The target is a peptidase from Synechococcus sp., or possibly one domain of it. Its binding site lies across several strands and their neighboring loops, where nonpolar side chains sit among arginines.

Target sequence: MLFFCGRRRVMQVEGYSMWPTLKPKDRVIVRPHNQHSELPAIGAIVVCIHPQQPSRRVIKRLSAVADHQLTILGDCPDASTDSREWGRIPRGHLIGEVVALVTRPLEQGS

Starting minibinder, 71 residues: NEEEKRELFYEILDLVLDPDYRFSENQFREIMKFILEELGEEGAREFLEAVKKEDKAKYEVLKRIFDELIQ

This is the structural model for those sequences.
Amino acid sequence: MLFFCGRRRVMQVEGYSMWPTLKPKDRVIVRPHNQHSELPAIGAIVVCIHPQQPSRRVIKRLSAVADHQLTILGDCPDASTDSREWGRIPRGHLIGEVVALVTRPLEQGS
Amino acid sequence: NEEEKRELFYEILDLVLDPDYRFSENQFREIMKFILEELGEEGAREFLEAVKKEDKAKYEVLKRIFDELIQ
């Protein structure tokens, strides 16, 4: 139920792996990646298919590219399962690049 | 395709107008860049008109950014 908030181009953050860059209920705007696109620059935030659970998507920072594979890492190591555990991710698992971050104020009304 | 562009248009519009979210000028700039890239100049103008009908303050910021982006 909470997995799908917004449409395919706008996704809602769940979890703390990218803290403090992103926190739960923040939203991101995603530019889809296709096999003909250039890969995002190193340091970009990307959305990928989870390597062990194909129905899940993960949001991480692209740290390295080698041999058509990606190293993706969360900004908060203690809260992130990522390439430190999975190793490199196939390029074909890349769904898209985050092009905008939109934060939700926690407790301060507007 | 045109259906995907229309869905993107309303998806971003709903986000920008959502009162639960606040936007810095830099975040609005990134959004307008994306809108211009995906929907073109005509689509971006339609987006701005839709924002104007609902929130003139946000419209004024987005319009200024749009004008800067197209020169």
């Amino acid at each position: 139920m909470l997995f799908f908030c917004g449409r395919r181009r706008v996704m809602q953050v769940e979890g703390y792996s990218m803290w403090p860059t992103l926190k739960p209920k923040d939203r991101v705007i995603v530019r889809p990646h296709n096999q003909h696109s250039e890969l995002p620059a190193i340091g970009a935030i990307v959305v990928c298919i989870h390597p062990q659970q194909p129905s899940r998507r993960v949001i991480k920072r692209l740290s390295a590219v080698a041999d058509h594979q990606l190293t993706i890492l969360g900004d908060c190591p203690d809260a992130s399962t990522d390439s430190r555990e999975w190793g490199r991710i196939p390029r074909g698992h890349l769904i898209g690049e985050v092009v905008a971050l939109v934060t939700r104020p926690l407790e301060q009304g507007s | 395709n045109e259906e995907e562009k229309r869905e993107l248009f309303y998806e971003i519009l709903d986000l920008v107008l959502d009162p639960d979210y606040r936007f810095s000028e830099n975040q609005f700039r990134e959004i307008m860049k994306f809108i211009l890239e995906e929907l073109g100049e005509e689509g971006a103008r339609e987006f701005l008109e839709a924002v104007k009908k609902e929130d003139k303050a946000k419209y004024e910021v987005l319009k200024r950014i749009f004008d800067e982006l197209i020169q």

All structures here are computed, and each binding outcome is a judgment of a predicted interface rather than a measurement.

The binder meets the site with two helices and the loop between them. Helix 1 lies against target R9, V10 and I29, the loop runs past target R27 and V102 to P105, and helix 2 covers target I29, R31 and V99 to L101. Each variant is made from the template, meaning the best design so far.

The first variant, E37W/E38Y, replaces helix 2 glutamates that form salt bridges with target R31 and R9, respectively. It is predicted to be very harmful, and the starting design remains the template. No reliable binding position emerges. Bulky, neutral rings may suit this charged edge poorly, although either swap could be responsible.

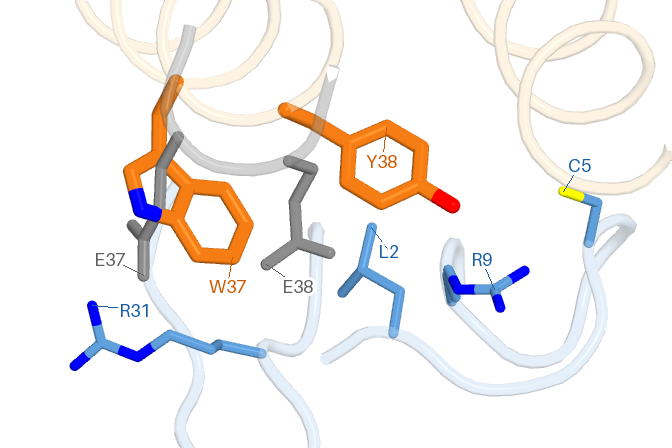
E37W/E38Y beside target L2, C5, R9 and R31, with old side chains in gray, new ones in orange and target residues in blue. Throughout, dashed lines are the polar contacts of just the one model drawn; only those that persist from model to model count as bonds in the text.

In I12F/F23H, the swaps affect binder I12, which rests on target I29, and binder F23, which rests on target V102. The calculation disfavors the pair, so it is dropped. F12 reaches target V10 as well as I29, and binder E4 gains a salt bridge with target R7, but H23 only grazes V102. The polar histidine may cover that valine poorly, or phenylalanine may be too large at position 12.

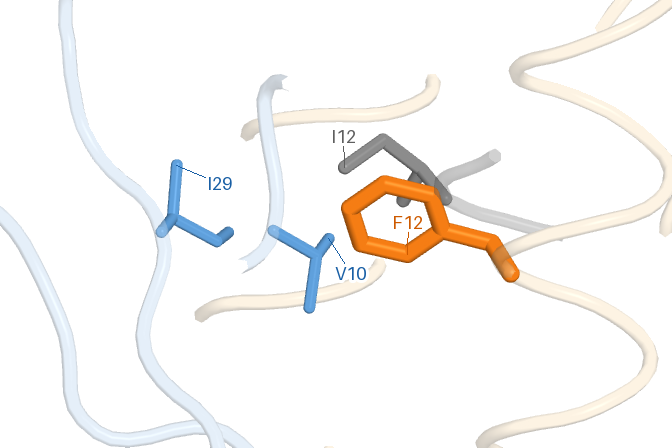
I12F with target V10 and I29.

E11R/D20E alters helix 1 and the loop. Binder E11 lies against target R9 and V10 and hydrogen bonds to their backbone, while D20 just brushes target R104 and P105. By the model, this variant is much less likely to bind, and it is set aside. Its placement is uncertain. E11R is the likelier cause, since arginine cannot accept hydrogen bonds as a carboxylate does and brings positive charge to an arginine-rich stretch.

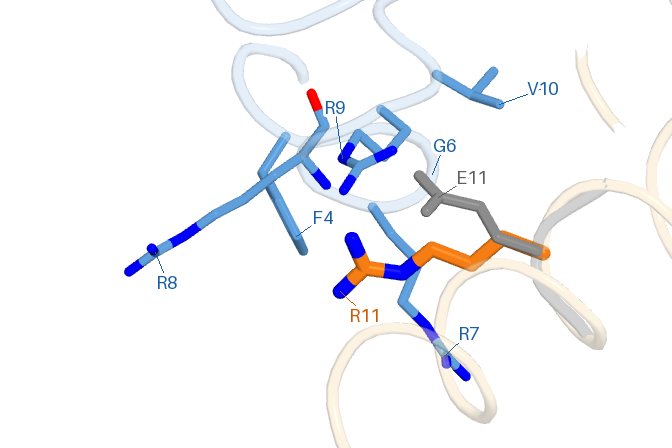
E11R laid onto the template's pose, with target F4, G6, R7, R8, R9 and V10.

Both swaps in F23I/S24P fall in the binder's loop, where F23 contacts target V102 and S24 has no steady partner. The pair is expected to enhance affinity greatly and becomes the template. I23 still meets V102, P24 makes no steady contact, and binder Q27 now nestles against target L101. Proline may stiffen the loop in a useful shape, or isoleucine may fit the valine better; their effects cannot be separated here.

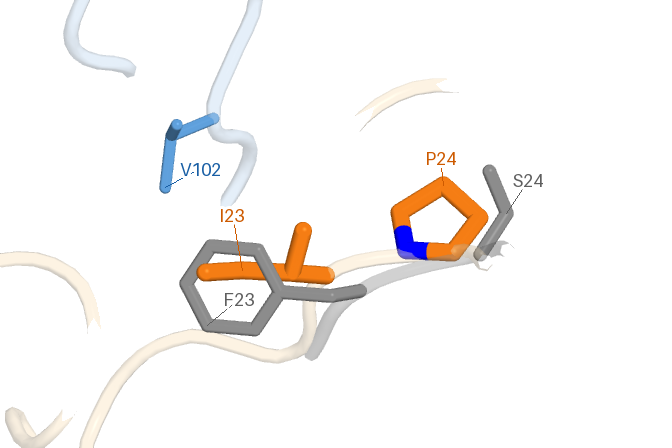
F23I/S24P with target V102.

L15F/I31Y introduces aromatic rings at the center of the interface. Binder L15 sits among target V10, R27, I29 and V102, and binder I31 touches target I29. The calculation strongly disfavors this variant, leaving the template unchanged. The model finds no dependable way to dock it, perhaps because one or both rings need more room than the site offers.

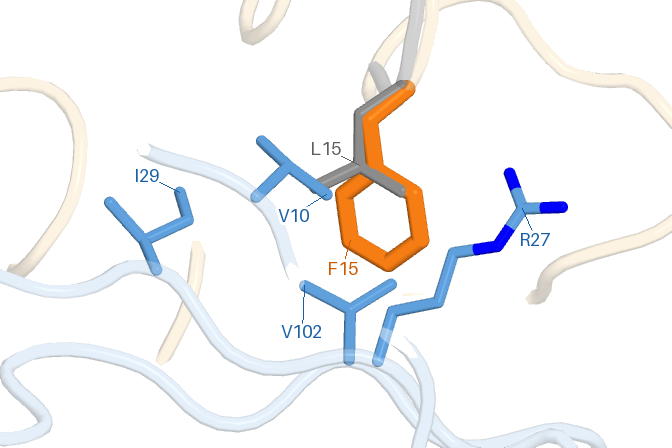
L15F laid onto the template's pose, with target V10, R27, I29 and V102.

L15F/F34V pairs the same leucine swap with a smaller residue at binder F34, which covers target I29, R31 and V99. This combination is predicted to weaken binding sharply and is discarded. Again there is no trustworthy bound structure. The shared swap casts suspicion on L15F, but it is never tested alone, and valine could also leave the surface under F34 exposed.

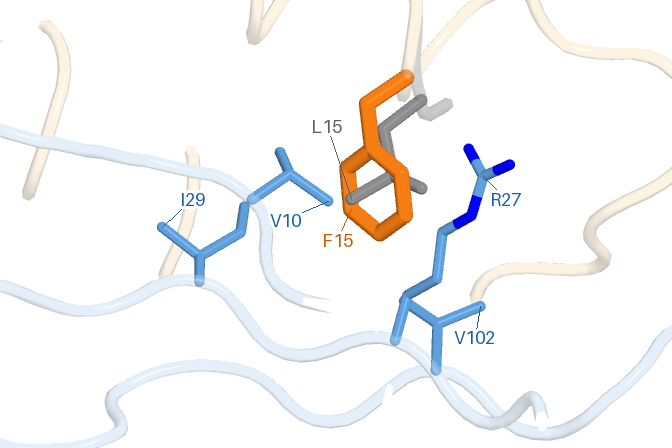
L15F with target V10, R27, I29 and V102.

Y21E/R22E puts glutamates into the loop. Binder Y21 hydrogen bonds to target R27 and the backbone of K25, while lying against target R27, V102, T103 and R104. Binder R22 leans on target P105. The variant is expected to reduce affinity greatly and is not kept. Its new contacts cannot be assigned with confidence, but losing the broadly engaged tyrosine ring is a plausible cause.

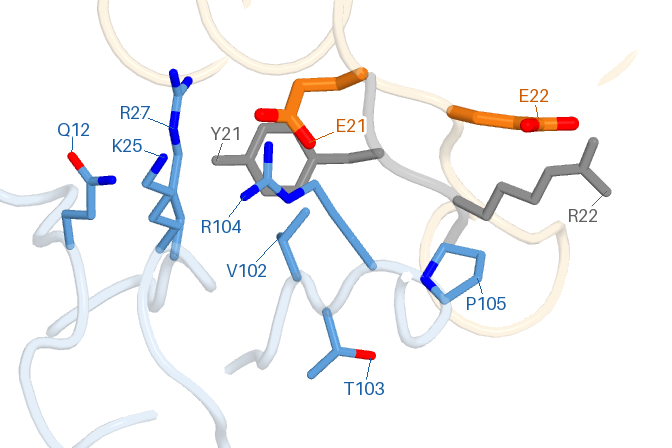
Y21E/R22E with target Q12, K25, R27, V102, T103, R104 and P105.

At the same positions, Y21I/R22K exchanges the tyrosine beside target R27 for a nonpolar residue and keeps a positive charge beside target P105. It is far less likely to bind, by the model, so the template stands. No convincing complex forms. Because arginine to lysine is conservative, the result suggests that position 21 needs more than hydrophobicity, probably tyrosine's flat ring, its hydroxyl or both.

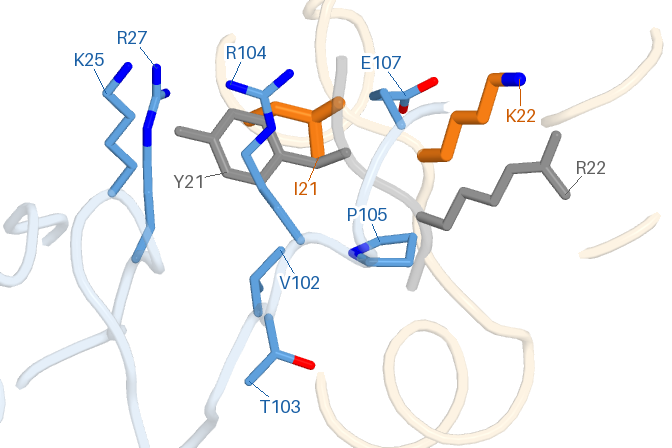
Y21I/R22K with target K25, R27, V102, T103, R104, P105 and E107.

L8T/R22I changes binder L8, which lies on target R9, together with the arginine touching target P105. The pair is predicted to be helpful and is carried forward. T8 and I22 keep those contacts, the backbone of I22 hydrogen bonds to that of target T103, and binder F34 now reaches target R9. A beta-branched residue at 22 may encourage the extended backbone needed for that bond, while removing a positive charge near target R104. T8 may also contribute.

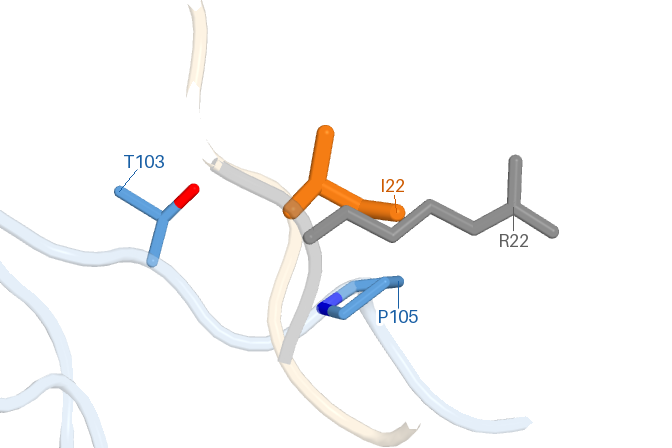
R22I with target T103 and P105.

On helix 2, E30I/E37L makes acidic positions nonpolar. In the template, E30 skims target V99 and A100, while E37 lies against target R31 and forms a salt bridge with it. The swaps are predicted to be highly harmful and are rejected. I30 settles on A100 and binder T8 gains a hydrogen bond to target R9, but L37 hardly reaches R31. The binder also loses a salt bridge from D20 to target R104, the I22 backbone bond and the contact of F34 with target R9. Losing the charge pair at R31 may unsettle the wider interface.

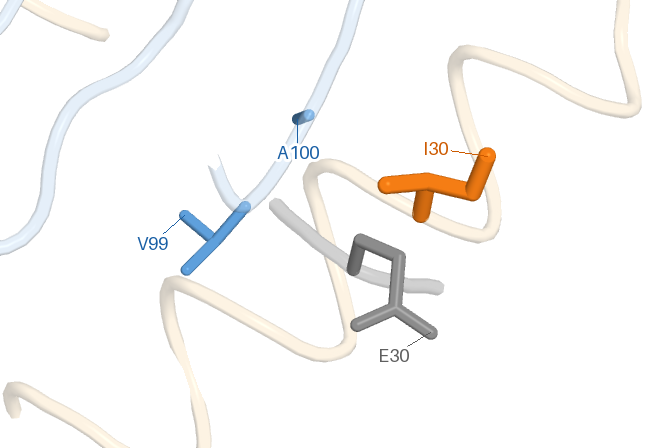
E30I with target V99 and A100.

E11D/Q27L involves side chains that bond to the target's backbone. Binder E11 does so at target R9 and V10, and now also forms a salt bridge with target R8; binder Q27 does so at target L101. The calculation heavily disfavors the variant, and neither swap is retained. Its bound position is unresolved. Aspartate may be too short to reach the backbone, and a leucine side chain cannot hydrogen bond at all.

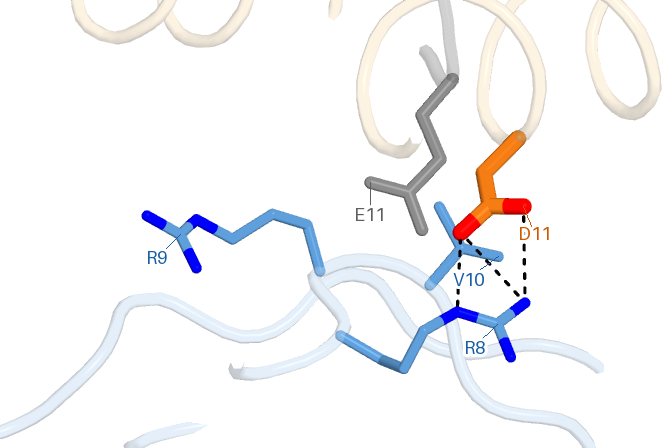
E11D with target R8, R9 and V10.

E11N/E38D shortens both the glutamate lying along target R8 to V10 and the one paired with target R9. A large reduction in affinity is expected, so the template stays. D38 preserves its salt bridge, whereas N11 only contacts target V10, without the backbone bonds or the bridge to R8. This points to position 11, where glutamate's length and charge both seem to matter.

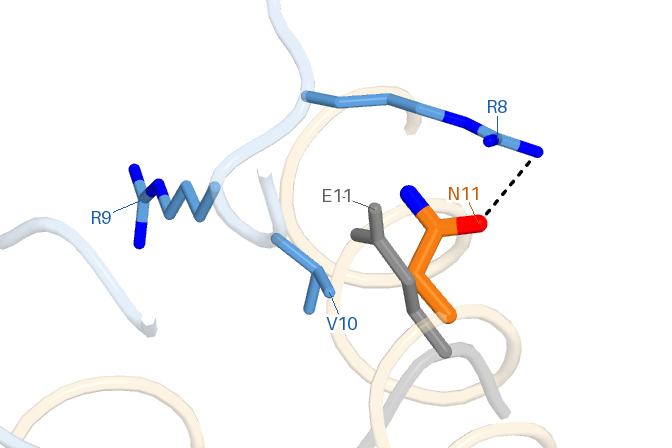
E11N with target R8, R9 and V10.

In D18S/E37Y, the outgoing aspartate has only a glancing contact with target R27 in the template, and the glutamate is paired with target R31. The variant is predicted to weaken binding and is left behind. Neither new residue makes a steady target contact, and the backbone bond from binder I22 to target T103 disappears. The result again suggests a need for acid opposite R31, though D18S may share the blame.

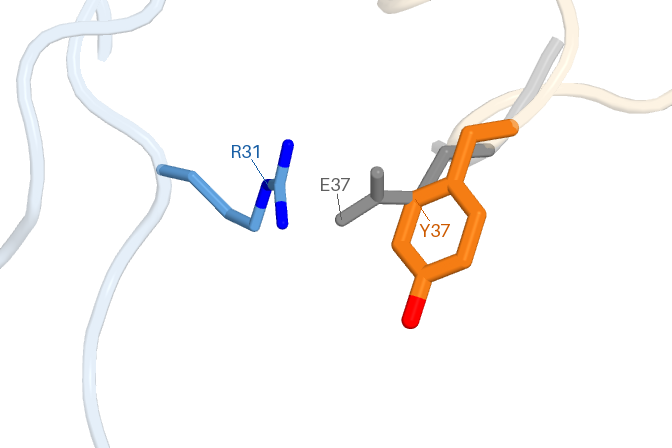
E37Y with target R31.

I12V/E38Q trims the isoleucine on target I29 and neutralizes the glutamate paired with target R9. The calculation favors this variant, which becomes the template. V12 still meets I29, Q38 lightly touches target R31, and binder T8 gains a hydrogen bond to target R9. The salt bridges from binder positions 20 and 38 are lost, as is the contact of F34 with R9. These contacts do not readily explain the gain, although the smaller valine may let helix 1 sit more comfortably.

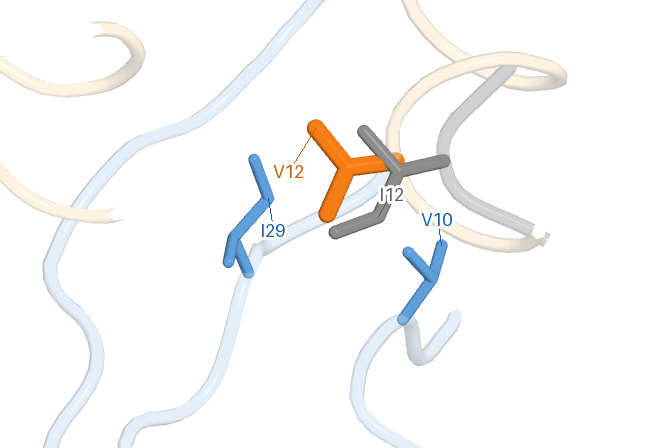
I12V with target V10 and I29.

Y21R/E37K places positive charges in the loop and helix 2. Binder Y21 now hydrogen bonds to target Q12 in addition to its earlier partners, and E37 retains its bridge to target R31. By the model, the variant is much less likely to bind, and it goes no further. It cannot be placed reliably. Repulsion from the target's arginines probably compounds the loss of the original contacts.

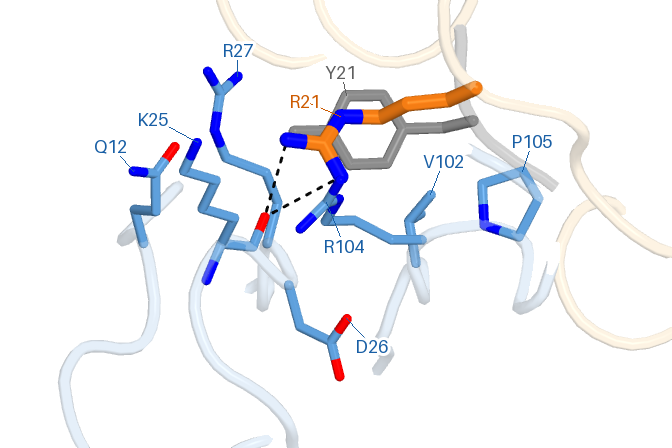
Y21R with target Q12, K25, D26, R27, V102, R104 and P105.

T8I/P24S removes the threonine that hydrogen bonds to target R9 and restores serine where proline skirts target L101, V102 and T103. Binding is predicted to weaken greatly, so T8 and P24 stay. I8 touches R9 without the hydrogen bond, and S24 has no steady partner. Binder D20 regains its bridge to target R104, but binder I31 comes away from target I29. A looser loop could explain this, as could losing the hydroxyl at position 8.

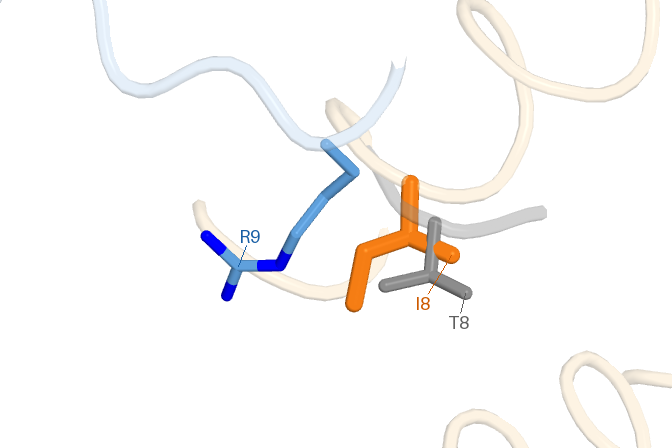
T8I with target R9.

Y21E/Q27I replaces the tyrosine that bonds to target Q12, K25 and R27 and the glutamine that bonds to the backbone of target L101. It is strongly disfavored by the calculation and is not adopted. The model gives no dependable arrangement for the complex. Glutamate lacks the ring and isoleucine lacks the amide, so either swap may remove an anchor.

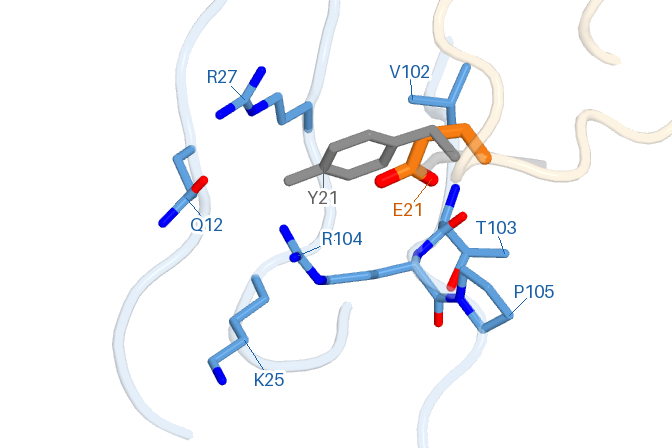
Y21E laid onto the template's pose, with target Q12, K25, R27, V102, T103, R104 and P105.

The best design overall carries L8T/I12V/R22I/F23I/S24P/E38Q. By the model, it is far more likely to bind than the starting design, and its interface is predicted with confidence.

Final sequence: NEEEKRETFYEVLDLVLDPDYIIPENQFREIMKFILEQLGEEGAREFLEAVKKEDKAKYEVLKRIFDELIQ

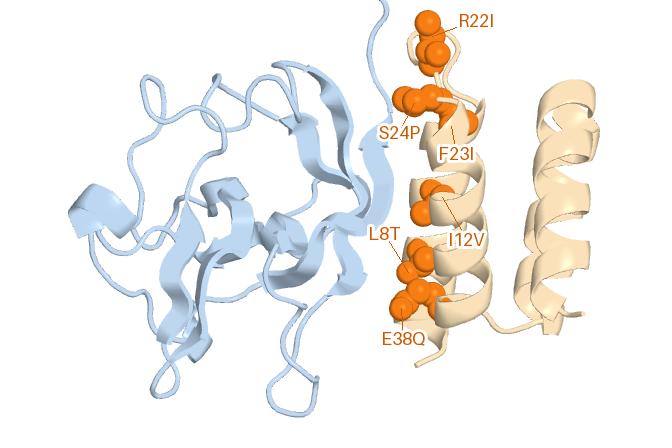
The final complex, with the target in pale blue, the binder in pale orange and side chains that differ from the start as orange spheres.

For this target, the predictions favor a closely fitted nonpolar center. Binder V12, L15, I23 and I31 supply aliphatic side chains over target V10, I29 and V102, while F34 spreads its ring across target I29, R31 and V99. Around this center they favor hydrogen bonds to the target's backbone, from glutamate at binder position 11, tyrosine at 21, glutamine at 27 and the main chain of isoleucine at 22. The preferred design also has threonine at 8 facing target R9, proline at 24, aspartate at 18 facing target R27 and glutamate at 37 facing target R31. The salt bridge at binder position 38 appears dispensable.

The predictions argue against adding aromatic bulk at binder positions 12, 15 and 31, shortening E11, replacing Y21, Q27 or E37, and bringing positive charge toward the target's arginines. Because the swaps come in pairs, these preferences are inferences, best supported at binder positions 11, 21 and 37, where several different replacements all appear in variants predicted to bind less well.